# Reading a nanobody interface with a copper-binding protein

The target is a copper-binding protein from Acidobacteriota, possibly just one domain of it.

Target sequence: MTRRACATVLLVALALTGISGHEKFKIVGSIVTVHATQLDVKAVDGATYEIDMNETMQVMQGLKKLPQSVLRPGLQVTVDALGHDMFDLEAVLVTLQQK

Starting nanobody: QVQLVESGGGLVQAGGSLRLSCAASGYTISDYSMGWFRQAPGKEREGVAAMHYLGGGALYADSVKGRFTISRDKGKNTVYLQMDSLKPEDTATYYCAAGPRPSGRSRYDQWGQGTQVTVSS

Predicted complex (target, then binder):
């Protein structure tokens, strides 16, 4: 099948050039640590991203909305985030990959 | 109290190399995510490279990927930035920064005073 993971991260980041102070990022990987207001994700590119989160962040699996409390280390996720660059990210949406 | 002191900046010709050092005191650097940032006159500070406190691959800005390498030496409690194939647009004040322990912020809260890198053509 296709080389989905690596291309997805690069394509989304490159296609959404930021204006007025923030850009959209899509990080695909596995959760390493869940903190009270931060999610650490080891992406398929090998880097670990530290992503701020707050109570407004949505968690989805398919069309089902889930509470943030389901997030735990080891889950495979796609994180849609905003930031000035990849060093100051805030998560907007976490999509769980079941199985 | 954490103190971060950068060194190794200077004037270098385009295509050249420099290695920046960031010596830390008051903290053990392996307990923190460490990063390098830079700011050119009239521009906002931007991230350059970072290492997560749990390890793994380093994070690099697209503009420096393949040319810059972040590393650390636990024995010297020092973080490095190896800068190769330098370009005039790399001219900036470079800052070392340490992230807070998992506090829920991605913002770094400990900063050095900076070291100047000037790349001439």
């Amino acid at each position: 099948m296709t080389r989905r993971a690596c291309a997805t991260v690069l394509l989304v980041a490159l296609a959404l050039t930021g204006i007025s102070g923030h850009e959209k990022f899509k990080i695909v990987g596995s959760i390493v640590t869940v903190h009270a207001t931060q999610l650490d994700v080891k992406a398929v590119d090998g880097a670990t991203y530290e992503i701020d989160m707050n109570e407004t962040m949505q968690v989805m699996q398919g069309l089902k909305k889930l509470p943030q409390s389901v997030l735990r280390p080891g889950l495979q996720v796609t994180v849609d985030a905003l930031g000035h660059d990849m060093f100051d990210l805030e998560a907007v949406l976490v999509t769980l990959q079941q199985k | 109290q954490v103190q971060l002191v950068e060194s190794g900046g200077g004037l270098v010709q385009a295509g050249g190399s420099l290695r920046l050092s960031c010596a830390a005191s008051g903290y053990t650097i392996s307990d923190y995510s460490m990063g390098w940032f830079r700011q050119a006159p009239g521009k906002e500070r931007e991230g350059v490279a970072a290492m997560h406190y749990l390890g793994g691959g380093a994070l690099y800005a697209d503009s420096v990927k393949g040319r810059f390498t972040i590393s650390r030496d636990k024995g010297k409690n020092t973080v490095y930035l190896q800068m190769d194939s330098l370009k005039p647009e790399d001219t900036a004040t470079y800052y070392c920064a340490a992230g807070p322990r998992p506090s829920g912020r991605s913002r770094y809260d400990q900063w050095g005073q900076g070291t100047q890198v000037t790349v001439s053509s």

Every structure and outcome here is computed, not measured. Numbering runs sequentially along each chain, without an antibody scheme.

The nanobody starts against a surface made mostly of strands. In its CDR2 loop, His52 hydrogen-bonds to target Asp40, Tyr53 to target His35, and the Gly57 backbone to that of target Gly46. Binder Phe37, Ala50 and Leu59 gather around target Phe87, while binder Ser33 hydrogen-bonds to target Glu50.

Each variant mutates the binder and is compared with the baseline, the best design so far.

## CDR2 and its neighbouring loops

Binder His52 lies against target Asp40, Thr48 and Glu50, while Ala58 grazes target Ala47. Does mutating histidine 52 to tyrosine and alanine 58 to leucine reduce affinity?

Prediction: No, it raises it, and both mutations enter the baseline. Tyr52 keeps the old contacts, reaches target Val32 and adds a hydrogen bond to target Thr33. Leu58 stays peripheral. The longer, hydroxyl-tipped ring probably suits this partly polar patch, though its effect is not isolated.

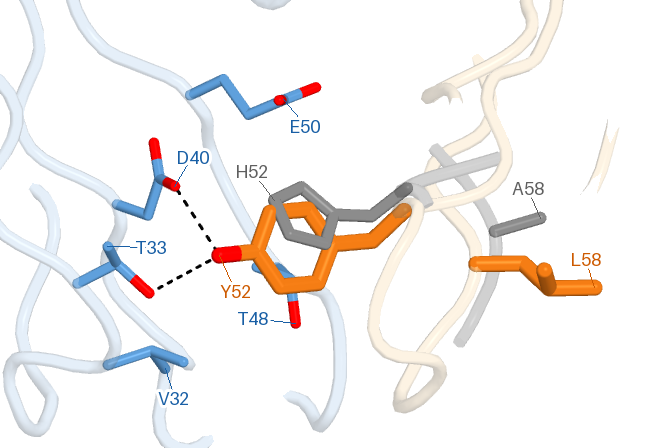
Histidine 52 to tyrosine and alanine 58 to leucine near target Val32, Thr33 and Asp40, with old side chains gray, new ones orange and target residues blue. In every panel, a dashed line is a polar contact in that particular model; a bond that most other predictions lack is treated as absent in the text.

In CDR3, Arg105 brushes target Thr37, and Arg107 brushes target Gln38 and Asp52. Is complex formation favoured or disfavoured by arginine 105 to leucine with arginine 107 to tryptophan?

Prediction: Strongly disfavoured. No reliable pose emerges. Removing positive charge beside an acidic surface may be responsible.

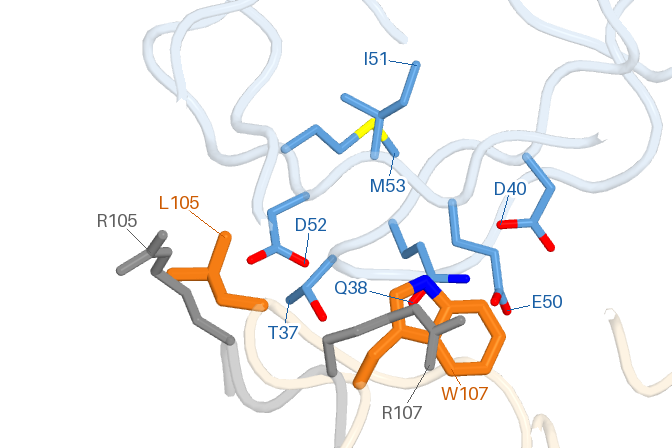
Arginine 105 to leucine and arginine 107 to tryptophan, overlaid on the baseline pose near target Thr37, Gln38 and Asp52.

Ser33, in CDR1, hydrogen-bonds to target Glu50, and binder Leu54 skims target Val32 and Thr33. What's the likely effect of serine 33 to arginine with leucine 54 to proline?

Prediction: Likely a large loss in binding, with the binder's placement uncertain. Despite its complementary charge, arginine may be too long here, or proline may distort CDR2.

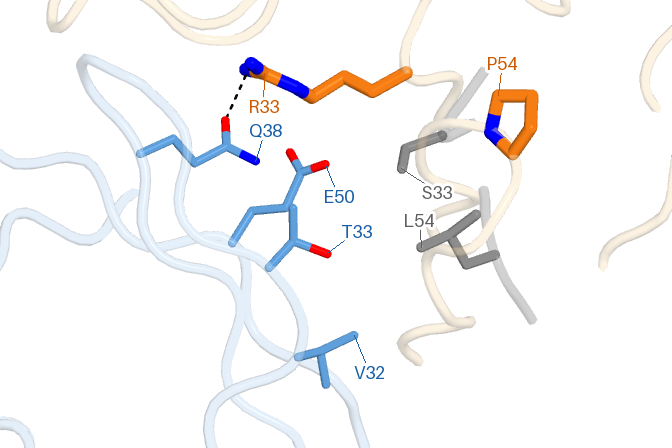
Serine 33 to arginine and leucine 54 to proline near target Val32, Thr33 and Glu50.

Binder Gly57 now lightly meets target Gly46, Ala47 and Thr48, while Pro100 has no lasting contact. Would you keep or drop glycine 57 to serine with proline 100 to alanine?

Prediction: Keep it; binding improves, and both mutations join the baseline. Ser57 hydrogen-bonds to the backbone and side chain of target Thr48, suggesting that a small hydroxyl group fits this strand. Ala100 makes no steady contact but could contribute through loop shape.

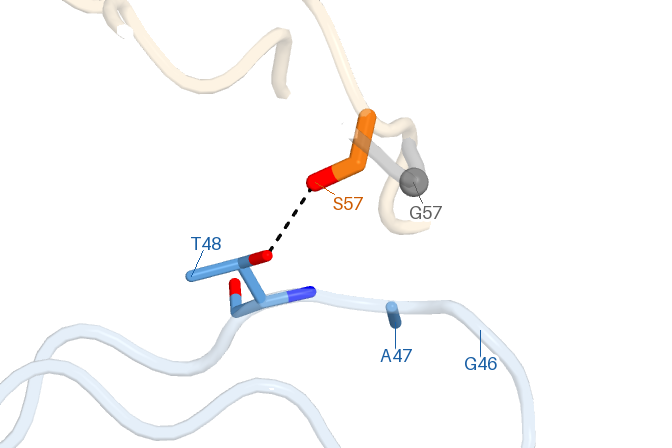
Glycine 57 to serine beside target Gly46, Ala47 and Thr48.

Binder Tyr52 spans target Val32, Thr33, Asp40, Thr48 and Glu50, whereas Ser106 has no regular partner. How do tyrosine 52 to histidine and serine 106 to glycine affect the bound state?

Prediction: It is greatly destabilised. His52 still hydrogen-bonds to target Asp40 but loses target Val32 and Thr33. Binder Tyr53 gains hydrogen bonds to target Thr33 and Asp40, apparently without compensating. This supports tyrosine at 52, although Gly106 might also loosen CDR3.

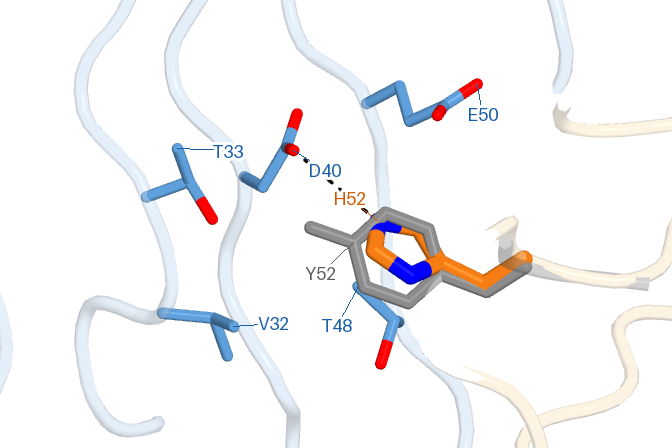
Tyrosine 52 to histidine near target Val32, Thr33 and Asp40.

Along from Tyr52 and its patch around target Asp40, binder Leu59 nestles against target Ala47, Tyr49, Met86 and Phe87. Does tyrosine 52 to proline with leucine 59 to tyrosine reduce affinity?

Prediction: Yes, sharply, leaving no dependable pose. Proline lacks tyrosine's reach and hydroxyl, and Tyr59 may crowd the hydrophobic patch.

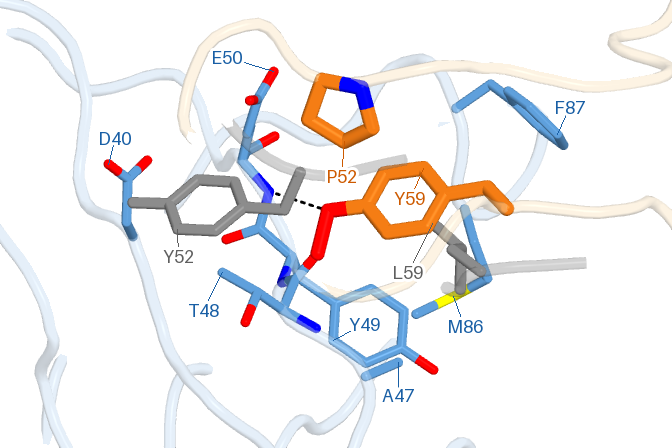
Tyrosine 52 to proline and leucine 59 to tyrosine near target Asp40, Tyr49 and Phe87.

## The CDR2 edge at position 58

Binder Leu58 only grazes target Ala47. Binder Arg107 now forms salt bridges with target Asp52 and Asp88, rests on target Glu50 and hydrogen-bonds to the target's Phe87 backbone. Is complex formation favoured by leucine 58 to phenylalanine with arginine 107 to tyrosine?

Prediction: Disfavoured. Phe58 stays marginal, and Tyr107 holds no steady contact. The lost charge pairing is the likeliest cause.

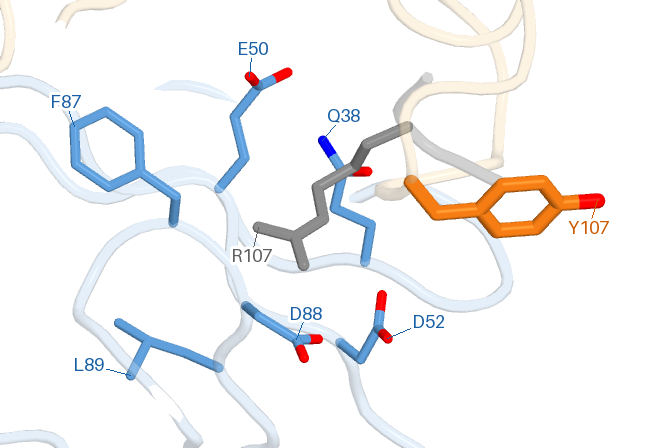
Arginine 107 to tyrosine near target Glu50, Asp52 and Asp88.

Binder Leu54 skims target Val32 and Thr33, as Leu58 does target Ala47. What's the likely effect of leucine 54 to glycine with leucine 58 to isoleucine?

Prediction: Likely a loss in binding. Ile58 still skims target Ala47, but Gly54 falls out of contact. Binder Tyr52 loses its hydrogen bond to target Thr33, and Leu59 its packing on target Ala47. These peripheral leucines may help position their neighbours.

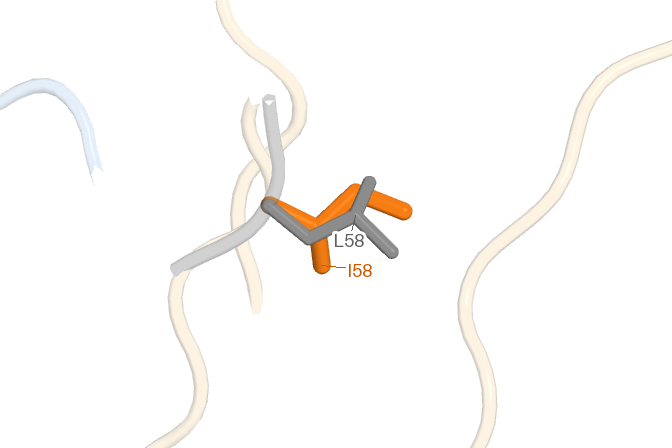
Leucine 58 to isoleucine, with no target residue near enough to draw.

Binder Gly104 has no steady contact, and Leu58 has just its light touch on target Ala47. Would you keep or drop leucine 58 to glycine with glycine 104 to valine?

Prediction: Drop it; binding suffers. Neither position gains contacts. Binder Ser57 trades its hydrogen bond to the side chain of target Thr48 for backbone pairing with target Gly46, and framework Glu44 lets go of target His84. A more flexible CDR2 could explain the trade.

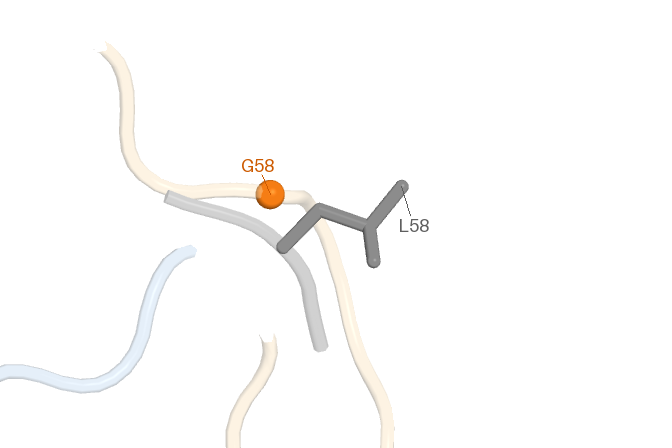
Leucine 58 to glycine, with no target residue within drawing range.

## CDR2 and CDR3 across the acidic and hydrophobic patches

Binder Tyr52 lies against target Asp40 and Glu50, and Tyr108 brushes that same glutamate. How would you characterise the impact of tyrosine 52 to glutamate and tyrosine 108 to proline on the bound state?

Prediction: It is severely destabilised, with no trustworthy pose. The target's carboxylates probably repel Glu52, and proline may bend CDR3.

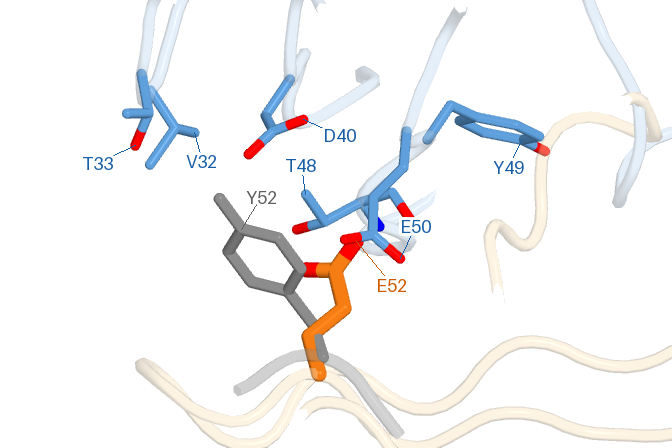
Tyrosine 52 to glutamate, overlaid on the baseline pose near target Asp40 and Glu50.

Binder Leu59 sits against target Ala47, Tyr49, Met86 and Phe87, while Gly104 has no settled partner. Does leucine 59 to valine with glycine 104 to tyrosine reduce affinity?

Prediction: Yes, greatly, and no convincing pose remains. Valine is hydrophobic but perhaps too short. Alternatively, CDR3 may need glycine's flexibility at 104.

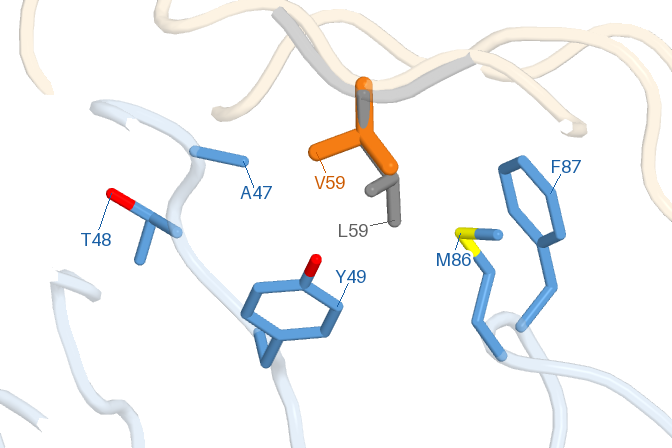
Leucine 59 to valine, overlaid on the baseline pose near target Tyr49, Met86 and Phe87.

Binder Tyr53 lightly touches target Thr33, His35, Asp40 and Glu50, and Arg107 pairs with target Asp52 and Asp88. Is complex formation favoured by tyrosine 53 to arginine with arginine 107 to tyrosine?

Prediction: Heavily disfavoured, without a credible pose. Tyr107 cost less when paired with Phe58, hinting that Arg53 adds harm despite the nearby acids.

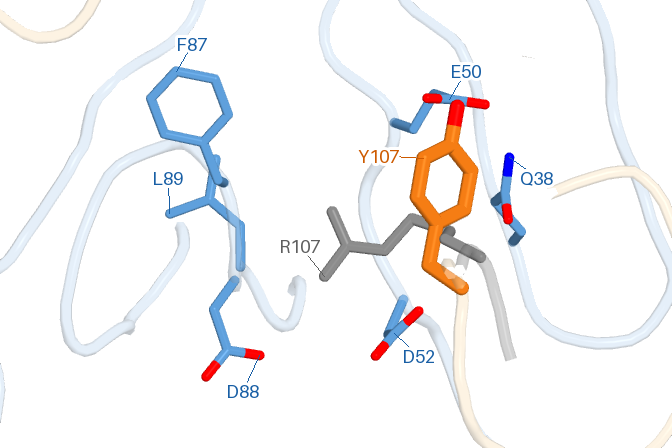
Arginine 107 to tyrosine, overlaid on the baseline pose near target Asp52 and Asp88.

Binder Leu59 covers the patch around target Phe87, and Arg107 bridges target Asp52 and Asp88. What's the likely effect of leucine 59 to aspartate with arginine 107 to methionine?

Prediction: Likely a major loss in binding, with placement unresolved. Aspartate would bring charge into hydrophobic surroundings, while methionine cannot form salt bridges.

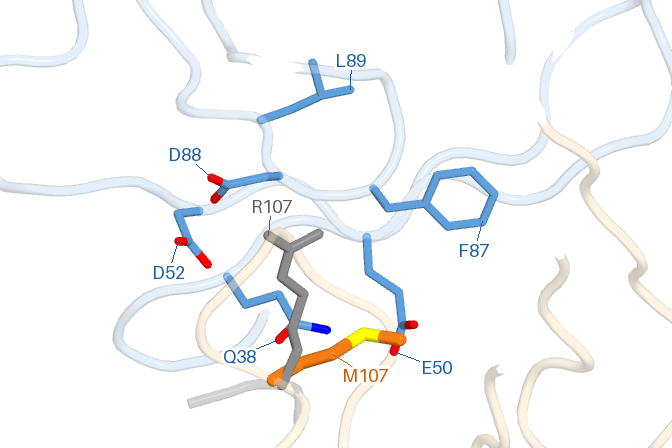
Arginine 107 to methionine, overlaid on the baseline pose near target Glu50, Asp52 and Asp88.

Binder Tyr52 hydrogen-bonds to target Thr33 and Asp40, which Tyr53 only brushes. Would you keep or drop tyrosine 52 to glutamate with tyrosine 53 to methionine?

Prediction: Drop it; binding suffers badly, and no firm pose appears. Charge repulsion at 52 is again plausible, compounded by losing both aromatic rings.

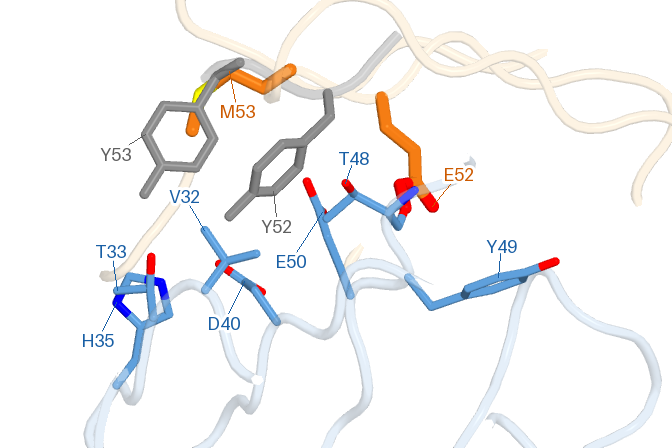
Tyrosine 52 to glutamate and tyrosine 53 to methionine near target Thr33, Asp40 and Glu50.

## Around target Glu50 and His35

Binder Ser33 hydrogen-bonds to target Glu50, and Leu59 leans on target Tyr49, Met86 and Phe87. What do serine 33 to threonine and leucine 59 to tyrosine do to the bound state?

Prediction: It is strongly destabilised, with no reliable placement. Threonine retains a hydroxyl, so suspicion falls on bulky Tyr59, though neither mutation is tested alone.

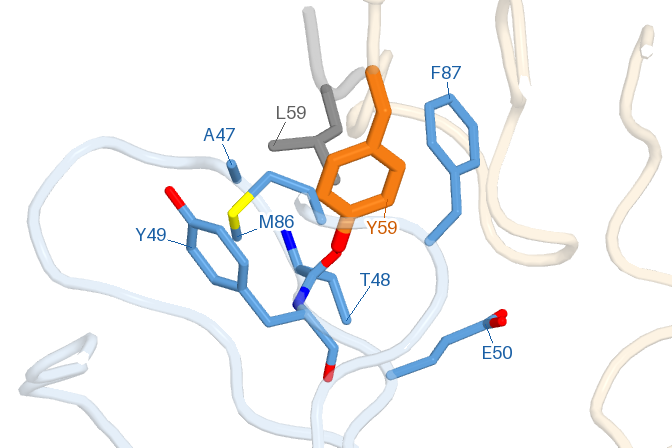
Leucine 59 to tyrosine near target Tyr49, Met86 and Phe87.

The backbone of binder Pro102 hydrogen-bonds to target His35, as Ser33 does to target Glu50. Does serine 33 to tyrosine with proline 102 to valine reduce affinity?

Prediction: Yes, steeply, and the pose becomes uncertain. Tyrosine may not fit serine's space, and valine may relax a turn that proline holds.

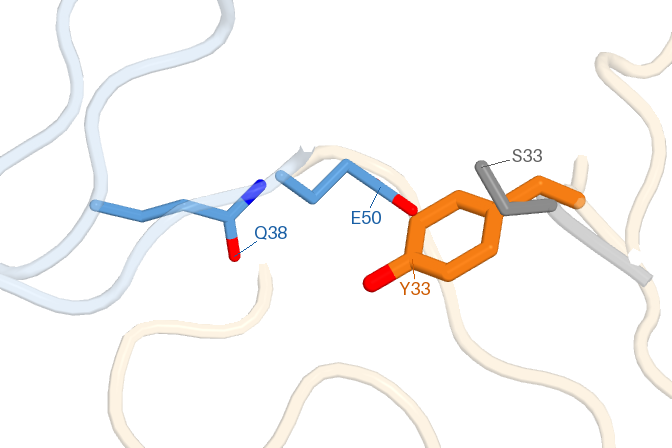
Serine 33 to tyrosine, overlaid on the baseline pose near target Gln38 and Glu50.

Binder Tyr53 skirts target Thr33, His35, Asp40 and Glu50, while Pro102 hydrogen-bonds to that histidine. Is complex formation favoured by tyrosine 53 to isoleucine with proline 102 to histidine?

Prediction: Strongly disfavoured. The pose shifts, Ile53 merely grazes target Glu50, and His102 has no steady contact. Binder Tyr52 loses target Val32 and Thr33, suggesting that the replaced residues help seat the binder.

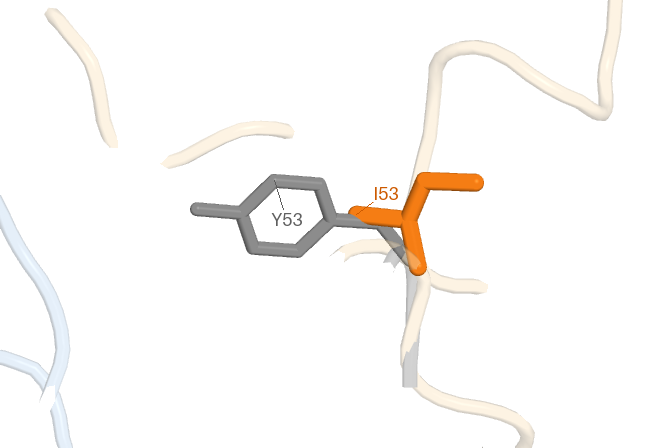
Tyrosine 53 to isoleucine, with the old binder laid onto the new pose and no target residue close enough to draw.

## What this target wants from a binder

The best design carries histidine 52 to tyrosine, glycine 57 to serine, alanine 58 to leucine and proline 100 to alanine. It is predicted to bind far better than the start, with moderate confidence in the modelled interface.

Final sequence: QVQLVESGGGLVQAGGSLRLSCAASGYTISDYSMGWFRQAPGKEREGVAAMYYLGGSLLYADSVKGRFTISRDKGKNTVYLQMDSLKPEDTATYYCAAGARPSGRSRYDQWGQGTQVTVSS

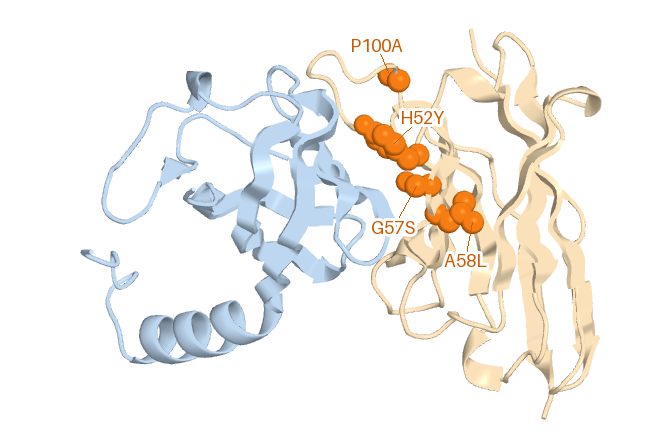
The final complex, with the target pale blue, the binder pale orange and side chains that differ from the start as orange spheres.

Because mutations come in pairs, preferences at single positions are inferences. The predictions favour tyrosine at binder position 52, spanning target Val32, Thr33 and Asp40, and small hydroxyl side chains at 33 and 57, with serine meeting target Glu50 and Thr48 respectively. They favour a medium-sized hydrophobic leucine at 59, joining binder Phe37 and Ala50 around target Phe87, and positively charged arginine at 107 for target Asp52 and Asp88. Binder Pro102 and framework Glu44 complete the interface at target His35 and His84.

The predictions argue against negative charge at binder positions 52 and 59, bulk at 33, resizing Leu59 and neutralising Arg107. They also favour retaining binder Tyr53, Leu54 and Leu58, whose light contacts may understate their role in shaping CDR2.